Client: What is the target?

Consultant: It is the rRNA maturation RNase YbeY, or possibly one domain of it, from the endosymbiont GvMRE of Glomus versiforme. The site is an exposed edge of its β-sheet, with the neighboring helices and loops.

Client: The target sequence is: MAIKLKNKLKKTAQLVEKNANLDQKRNWFLNLILIDEKESQELNKQYRQKNYPADVLTFPFAYLYHENIDNCEDLGDIFVCYPLVKNHIQEFQTSFDEEICLIFTHGMLHLLGYNHQKEDEKKIMFDLQDKTLAKINWEYS

The starting minibinder is: MSVLKIVKKFRKFFKKFKKKYGNEGLNLFMVIIVPDGLEAFSFDMTPEQEKEFKKFVKKVKKE

Predicted structure:
């Protein structure tokens, strides 16, 4: 992984932490895993009962049940289907860094308990995504 | 080794790592696993912590 992408992912995570009001609880962990379509389909089948790959799958751990997660809590896992991200780059002519950071932001917000099932929930979550991504420097073109 | 087994190994390692070193100087711990191999990264580690992390990553790669 390129050093610049690692820095953008660190910046993204810090911005999500700030924008979701987690800055007092700076000791938290997550796993970001880039998988192929076969692995994504296997996970999606095992946990969601769907026989197709998903572009992102999130598995939150300690956050959801009002447990005290303020001291270096394990947020959970974000699985990203790398080939599906590459298809988005070709189709929409965006950069790999942009698509990875977008998907990571989305997944991290899911780990924090946000969702987009209802219209007000969708607006809140996507406003946080937009706010986060607007602060990232994409100047490499 | 399956991706879920790898994730479980890193999660267990991180819990032990946190107990040993506490929370100071460790703001974000992010493991990135790629399709054609294992690439594991973390941020804000001391040289001692990084050495221990790299040793663990090598062990996981052998399995």
């Amino acid at each position: 992984m390129a050093i610049k992408l690692k820095n953008k992912l660190k910046k993204t995570a810090q911005l999500v932490e700030k924008n979701a009001n987690l800055d007092q609880k700076r000791n938290w962990f997550l796993n970001l895993i880039l998988i192929d379509e076969k692995e994504s389909q296997e996970l999606n089948k095992q946990y969601r009962q769907k026989n197709y790959p998903a572009d992102v799958l999130t598995f939150p751990f300690a956050y959801l049940y009002h447990e005290n997660i303020d001291n270096c809590e394990d947020l959970g896992d974000i699985f990203v289907c790398y080939p599906l991200v590459k298809n988005h780059i070709q189709e929409f002519q965006t950069s790999f860094d942009e698509e990875i950071c977008l998907i990571f932001t989305h997944g991290m917000l899911h780990l924090l308990g946000y969702n987009h099932q209802k219209e007000d929930e969708k607006k809140i979550m996507f406003d946080l995504q937009d706010k986060t991504l607007a602060k990232i420097n994409w100047e490499y073109s | 080794m399956s991706v879920l087994k790898i994730v479980k190994k890193f999660r267990k390692f991180f819990k032990k790592f946190k107990k040993k070193y506490g929370n100071e100087g460790l703001n974000l711990f992010m493991v990135i696993i790629v399709p054609d191999g294992l690439e594991a990264f973390s941020f804000d580690m001391t040289p001692e912590q990084e050495k221990e992390f790299k040793k663990f990553v090598k062990k996981v790669k052998k399995e």

How do they fit together?

Consultant: The binder's first strand pairs with the target's strand from Trp28 to Leu34, and its first helix lies across the sheet. All structures and binding outcomes here come from prediction rather than measurement. Each variant is compared with the incumbent, the best design so far.

Client: What happens with binder Leu4 to Ile and Val7 to Leu?

Consultant: Computed binding stays about level, so neither is kept. Position 4 only grazes target Phe79 either way. Leu7 retains the contact with target Ile33 and also reaches Asn31 and Phe79, without evident benefit.

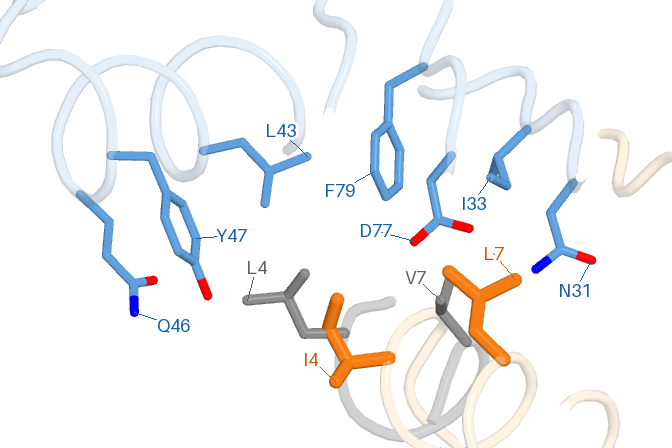
Leu4 to Ile and Val7 to Leu near target Asn31, Ile33 and Phe79, with old side chains gray, new ones orange and target residues blue. Each close-up shows one of several predicted models, with close polar atoms joined by dashes; the discussion ignores those that don't recur across predictions.

Client: What about Met30 to Val with Ile32 to Val?

Consultant: Predicted binding is much the same, and the start remains the incumbent. Both shortened strand residues lose target Leu9, but Val30 still meets target Leu30 and Phe104, and Val32 meets Met1 and Leu32. Smaller hydrophobic groups seem sufficient here.

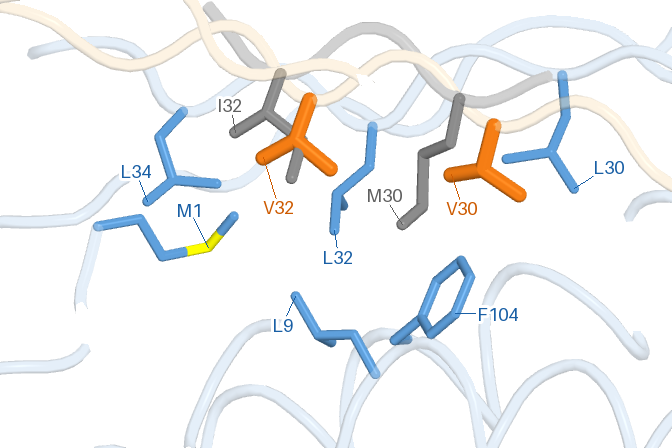
Met30 to Val and Ile32 to Val, with target Met1, Leu9, Leu30, Leu32 and Phe104.

Client: And Phe29 to Ile with Met30 to Leu?

Consultant: The pair leaves computed binding essentially unchanged and is dropped. Binder Ile29 still rests against target Phe29, adding a backbone hydrogen bond to Trp28 beside the one to Leu30. Binder Leu30 keeps target Leu30 and Phe104 but loses Leu9. An aromatic ring appears optional at position 29.

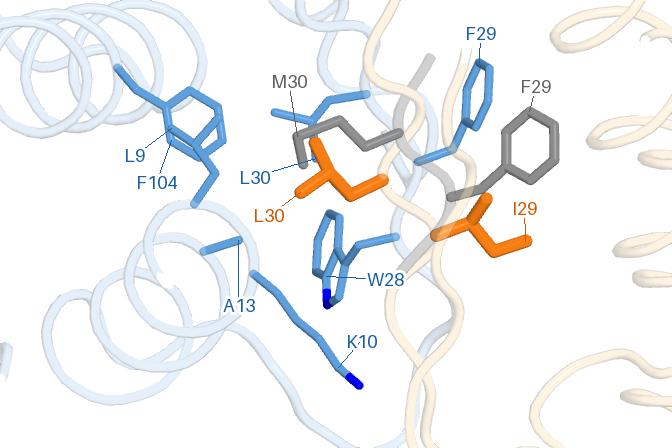
Phe29 to Ile and Met30 to Leu, with target Leu9, Trp28, Phe29, Leu30 and Phe104.

Client: How does Arg11 to Tyr fare?

Consultant: It is a comparable predicted binder, so the incumbent stands. This helix residue gives up salt bridges with target Asp74 and Asp77. Tyrosine instead touches target Phe61, Glu67 and Ile69 and hydrogen-bonds to Glu67, while binder Val7 and Lys8 gain target Tyr65. The new contacts may offset the lost charge pairing.

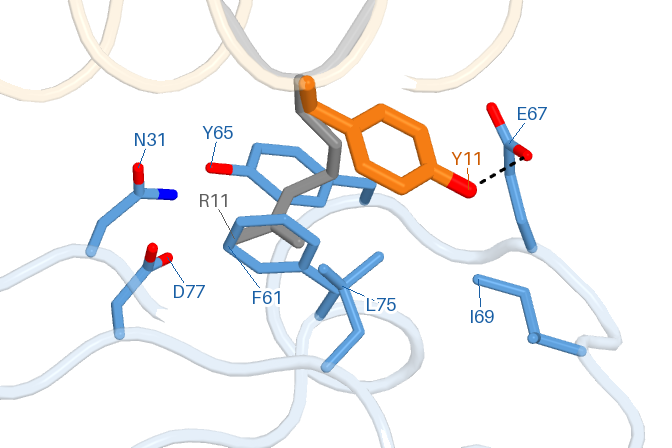
Arg11 to Tyr among target Phe61, Tyr65, Glu67, Ile69 and Asp77.

Client: Suppose we take Arg11 to Asn and Asp44 to Thr.

Consultant: Computed binding hardly moves, and neither carries forward. Asn11 trades the salt bridges for hydrogen bonds to target Asn31 and Tyr65, plausibly an even exchange. Binder loop position 44 has no consistent partner before or after.

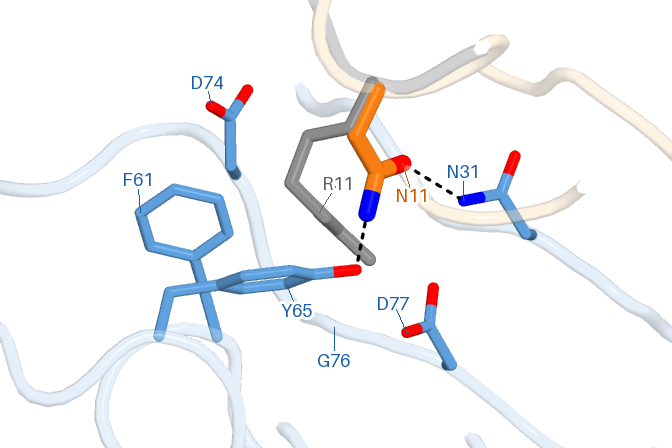
Arg11 to Asn, with target Asn31, Tyr65, Asp74 and Asp77.

Client: What of Arg11 to Lys with Ile33 to Val?

Consultant: There is no real change in predicted binding, so the incumbent stays. Lysine preserves the positive charge and the salt bridges to target Asp74 and Asp77. Binder Val33 keeps target Ile33 and the backbone bond to Leu34, though it loses the one to Leu32.

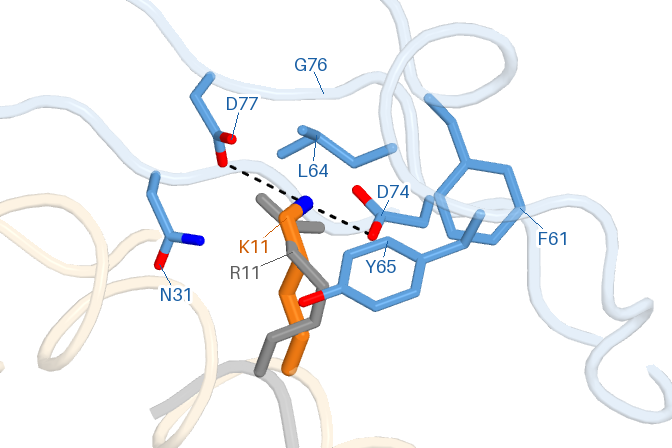
Arg11 to Lys, with target Tyr65, Asp74 and Asp77.

Client: What does Lys18 to Leu do?

Consultant: Computed binding goes up, making this the new incumbent. Lys18, in the binder's first helix, only skims target Asn71 and Glu73, whereas leucine settles against target Phe29. Covering that ring with a hydrophobic side chain probably explains the gain, despite a few contacts lost elsewhere.

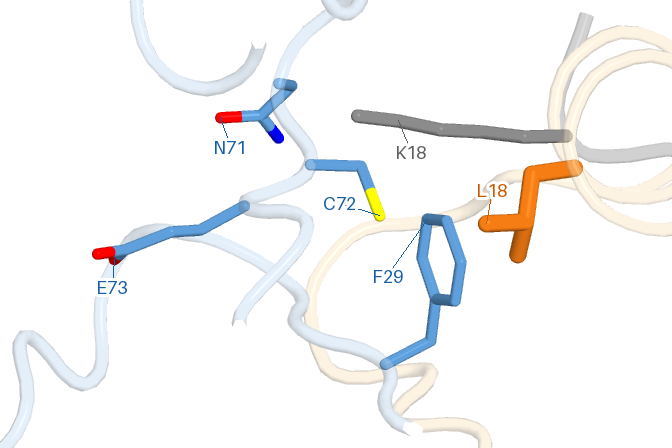
Lys18 to Leu beside target Phe29, Asn71 and Glu73.

Client: On that background, how about Arg11 to Tyr with Leu26 to Tyr?

Consultant: This variant is a poorer predicted binder and is set aside. Tyr11 again exchanges the salt bridges for target Phe61, Glu67 and Ile69, now without the hydrogen bond. Binder loop position 26 loses its backbone bond to target Asn27 and merely brushes Arg26. Tyr11 alone is neutral in the starting design, which casts suspicion on Tyr26, but the background differs.

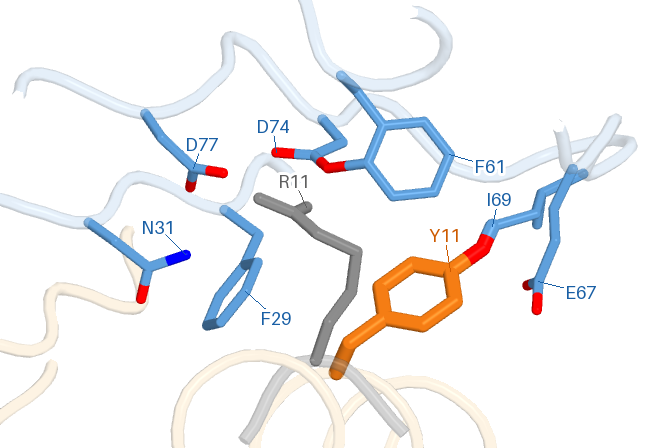
Arg11 to Tyr, with target Phe61, Glu67, Ile69, Asp74 and Asp77.

Client: And Lys15 to Phe with Gly25 to Thr?

Consultant: Computed binding holds about steady, so neither is adopted. Phe15 turns a faint contact with target Ile69 into a firmer one, while position 25 stays at the fringe of target Asn27. Extra hydrophobic contact does not always pay.

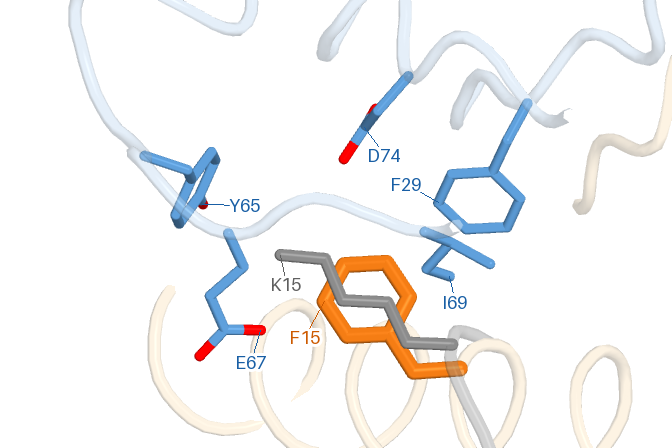
Lys15 to Phe near target Phe29 and Ile69.

Client: What comes of Leu26 to Met and Ile32 to Leu?

Consultant: Computed binding goes down, and the incumbent remains. Met26 leans on target Trp28 but loses the backbone bond to Asn27. In the incumbent's model, binder Ile32 makes backbone bonds with target Leu32 and Leu34. Its replacement instead touches target Met1 and Leu32, and the Leu34 bond passes to binder Ile33. That suggests a shifted strand pairing, though neither mutation can be singled out.

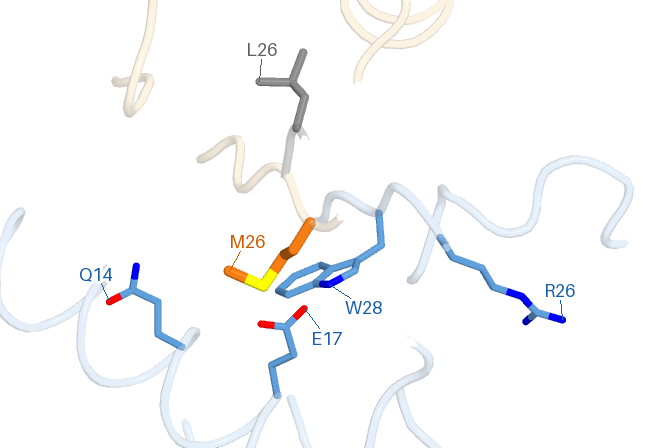
Leu26 to Met near target Arg26 and Trp28, with the old binder overlaid on the new pose.

Client: How about Leu26 to Gly with Met30 to Val?

Consultant: The result is a better predicted binder, and both mutations enter the incumbent. Gly26 gives up the backbone bond to target Asn27, but binder Asn27 gains hydrogen bonds to target Gln24 and Trp28. Position 30 switches from backbone pairing with target Leu30 and Leu32 to side-chain contact with Leu30 and Phe104. Glycine may let the loop settle, and valine suits strands, but their contributions are not separated.

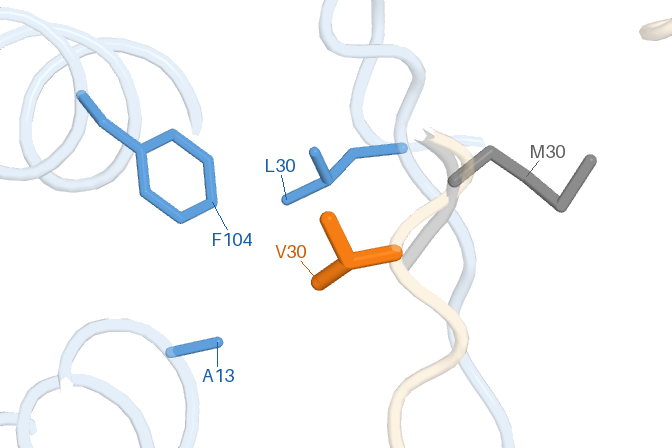
Met30 to Val by target Ala13, Leu30 and Phe104, with the old binder overlaid on the new pose.

Client: What happens with Arg11 to Gly and Leu18 to Gln?

Consultant: Predicted binding goes down, so both are discarded. Gly11 has no side chain to pair with target Asp74 and Asp77, and Gln18 leaves target Phe29 and Glu73 for Cys72. The pose shifts, and binder Asn27 loses target Gln24. Either loss of side-chain contact could matter, as could glycine loosening the helix.

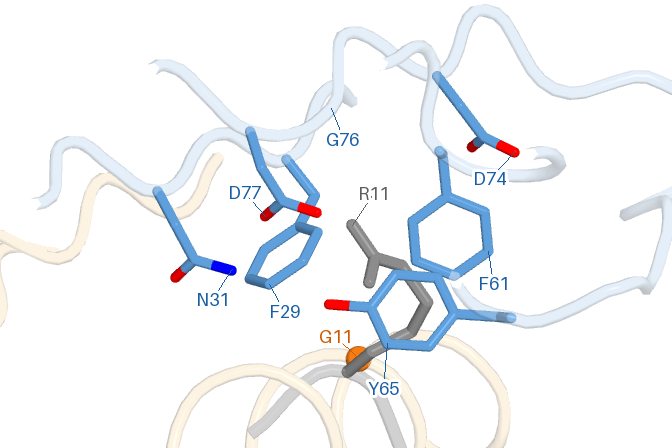
Arg11 to Gly, with target Phe29, Phe61, Tyr65, Asp74 and Asp77.

Client: And Arg11 to Lys with Phe41 to Met?

Consultant: Computed binding goes up, and this becomes the incumbent. Lys11 keeps the aspartate salt bridges and lies against target Phe29 and Tyr65 instead of Phe61. Met41, in the binder's second strand, touches target Met1 and Lys6 just as phenylalanine does. Binder Leu28 also gains target Phe29 and Leu30. The fit may be snugger, but the contacts do not reveal which mutation helps.

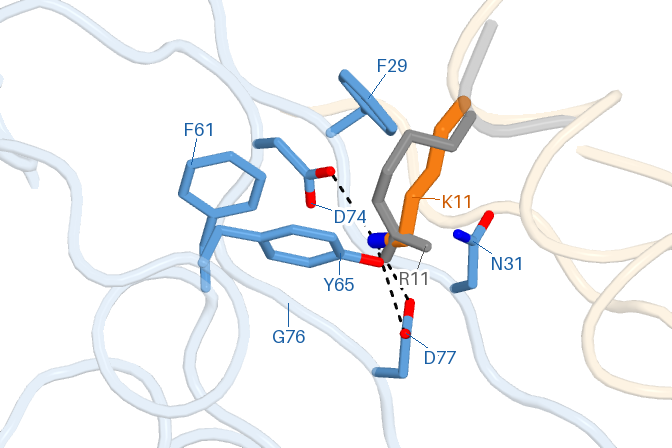
Arg11 to Lys among target Phe29, Tyr65, Asp74 and Asp77.

Client: What does Leu28 to Pro do?

Consultant: It is a far poorer predicted binder and is rejected. Binder Leu28 nestles among target Glu17, Leu22, Trp28, Phe29 and Leu30, while proline only grazes Trp28. Binder Asn27 also loses its backbone bond to target Trp28. Proline probably both empties the pocket and distorts the start of the strand.

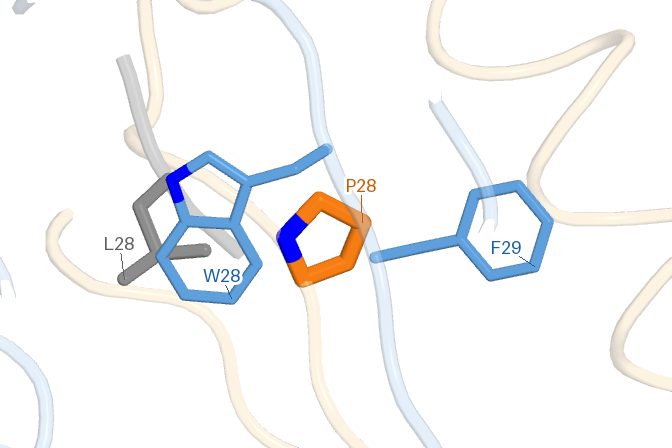
Leu28 to Pro near target Trp28 and Phe29, with the old binder overlaid on the new pose.

Client: What about Asn27 to Thr with Asp44 to Asn?

Consultant: Down goes computed binding, leaving the incumbent in place. Thr27 keeps the backbone bond to target Trp28 and adds one to target Asn27, but loses Gln24. Neutral Asn44 cannot form the salt bridge that Asp44 makes with target Lys10 in the incumbent. Binder Leu28 also loses some packing. Either mutation could be responsible.

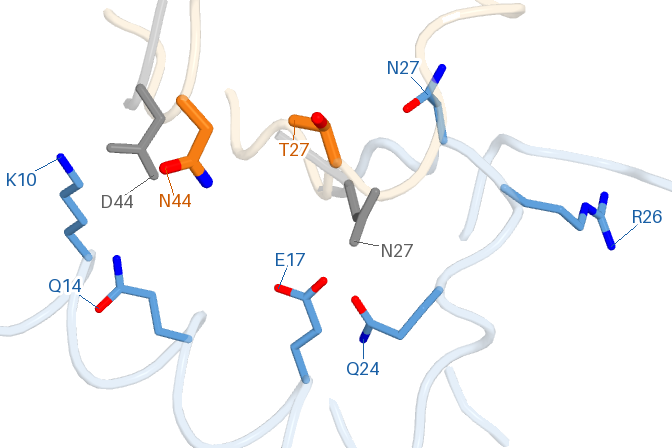
Asn27 to Thr and Asp44 to Asn, with target Lys10, Gln14, Gln24 and Asn27.

Client: How do Leu4 to Met and Val31 to Thr fare?

Consultant: Predicted binding is about equal, so neither is kept. Met4 holds target Leu43 and swaps Tyr47 for Phe79. Thr31 loses side-chain contact with target Asn31 but preserves the backbone bonds to Leu30 and Leu32, perhaps because threonine shares valine's strand-friendly branching.

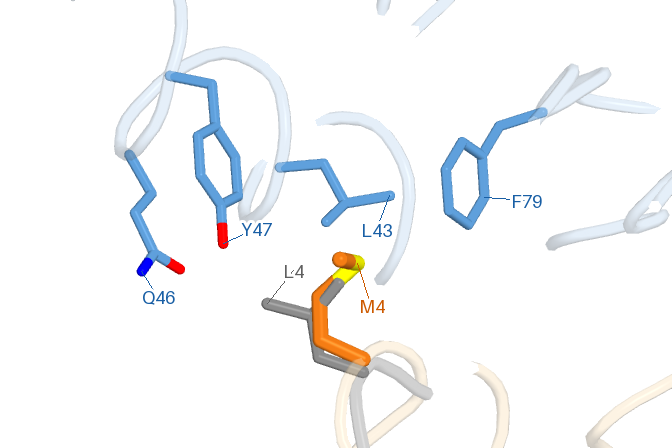
Leu4 to Met, with target Leu43, Tyr47 and Phe79.

Client: And Val3 to Tyr with Met41 to Ile?

Consultant: Computed binding goes down sharply, and both are dropped. Tyr3 keeps target Ile35, Glu39 and Phe79 and adds Ile33, but binder Leu4 loses target Leu43 and Val7 loses Phe79. Ile41 keeps target Lys6 and trades Met1 for Lys10. The bulky ring may wedge the helix away, although isoleucine could share the blame.

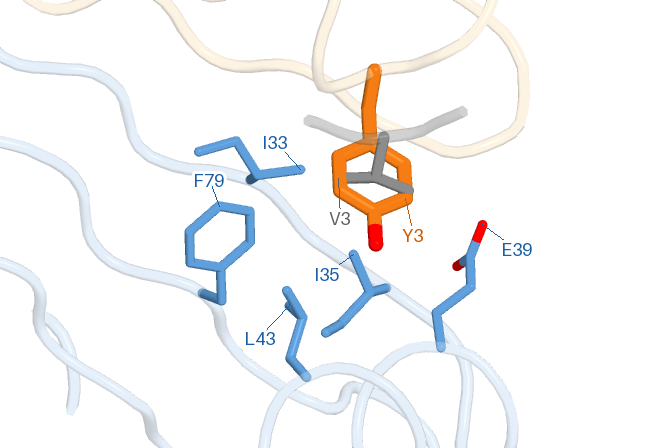
Val3 to Tyr among target Ile33, Ile35, Glu39, Leu43 and Phe79.

Client: Which design is best overall?

Consultant: The incumbent carrying Arg11 to Lys, Lys18 to Leu, Leu26 to Gly, Met30 to Val and Phe41 to Met. It is a far better predicted binder than the start, with a confidently modelled interface.

Its sequence is: MSVLKIVKKFKKFFKKFLKKYGNEGGNLFVVIIVPDGLEAMSFDMTPEQEKEFKKFVKKVKKE

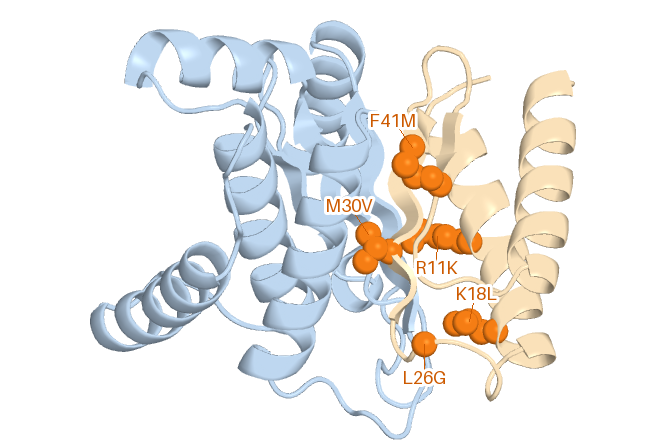
The final complex, with the target pale blue, the binder pale orange and side chains that differ from the start as orange spheres.

Client: So what does this target want from a binder?

Consultant: The predictions favor a strand paired with target Trp28 through Leu34, carrying leucine at binder position 28 and modest hydrophobic side chains at 30 and 32. On the helix, they favor leucine at 18 over target Phe29 and compact aliphatic groups at 3, 4 and 7 around target Ile33, Leu43 and Phe79. Lysine at 11 suits target Asp74 and Asp77, though uncharged residues with other partners can substitute.

With less certainty, since these come from paired mutations, they favor binder Gly26, Asn27 facing target Gln24, Met41 beside target Met1 and Lys6, and Asp44 opposite target Lys10. The clearest thing to avoid is proline at 28. Tyrosine at 3 or 26, methionine at 26, leucine at 32, isoleucine at 41, and glycine at 11 with glutamine at 18 are also suspect, each appearing only in combinations that lower predicted binding.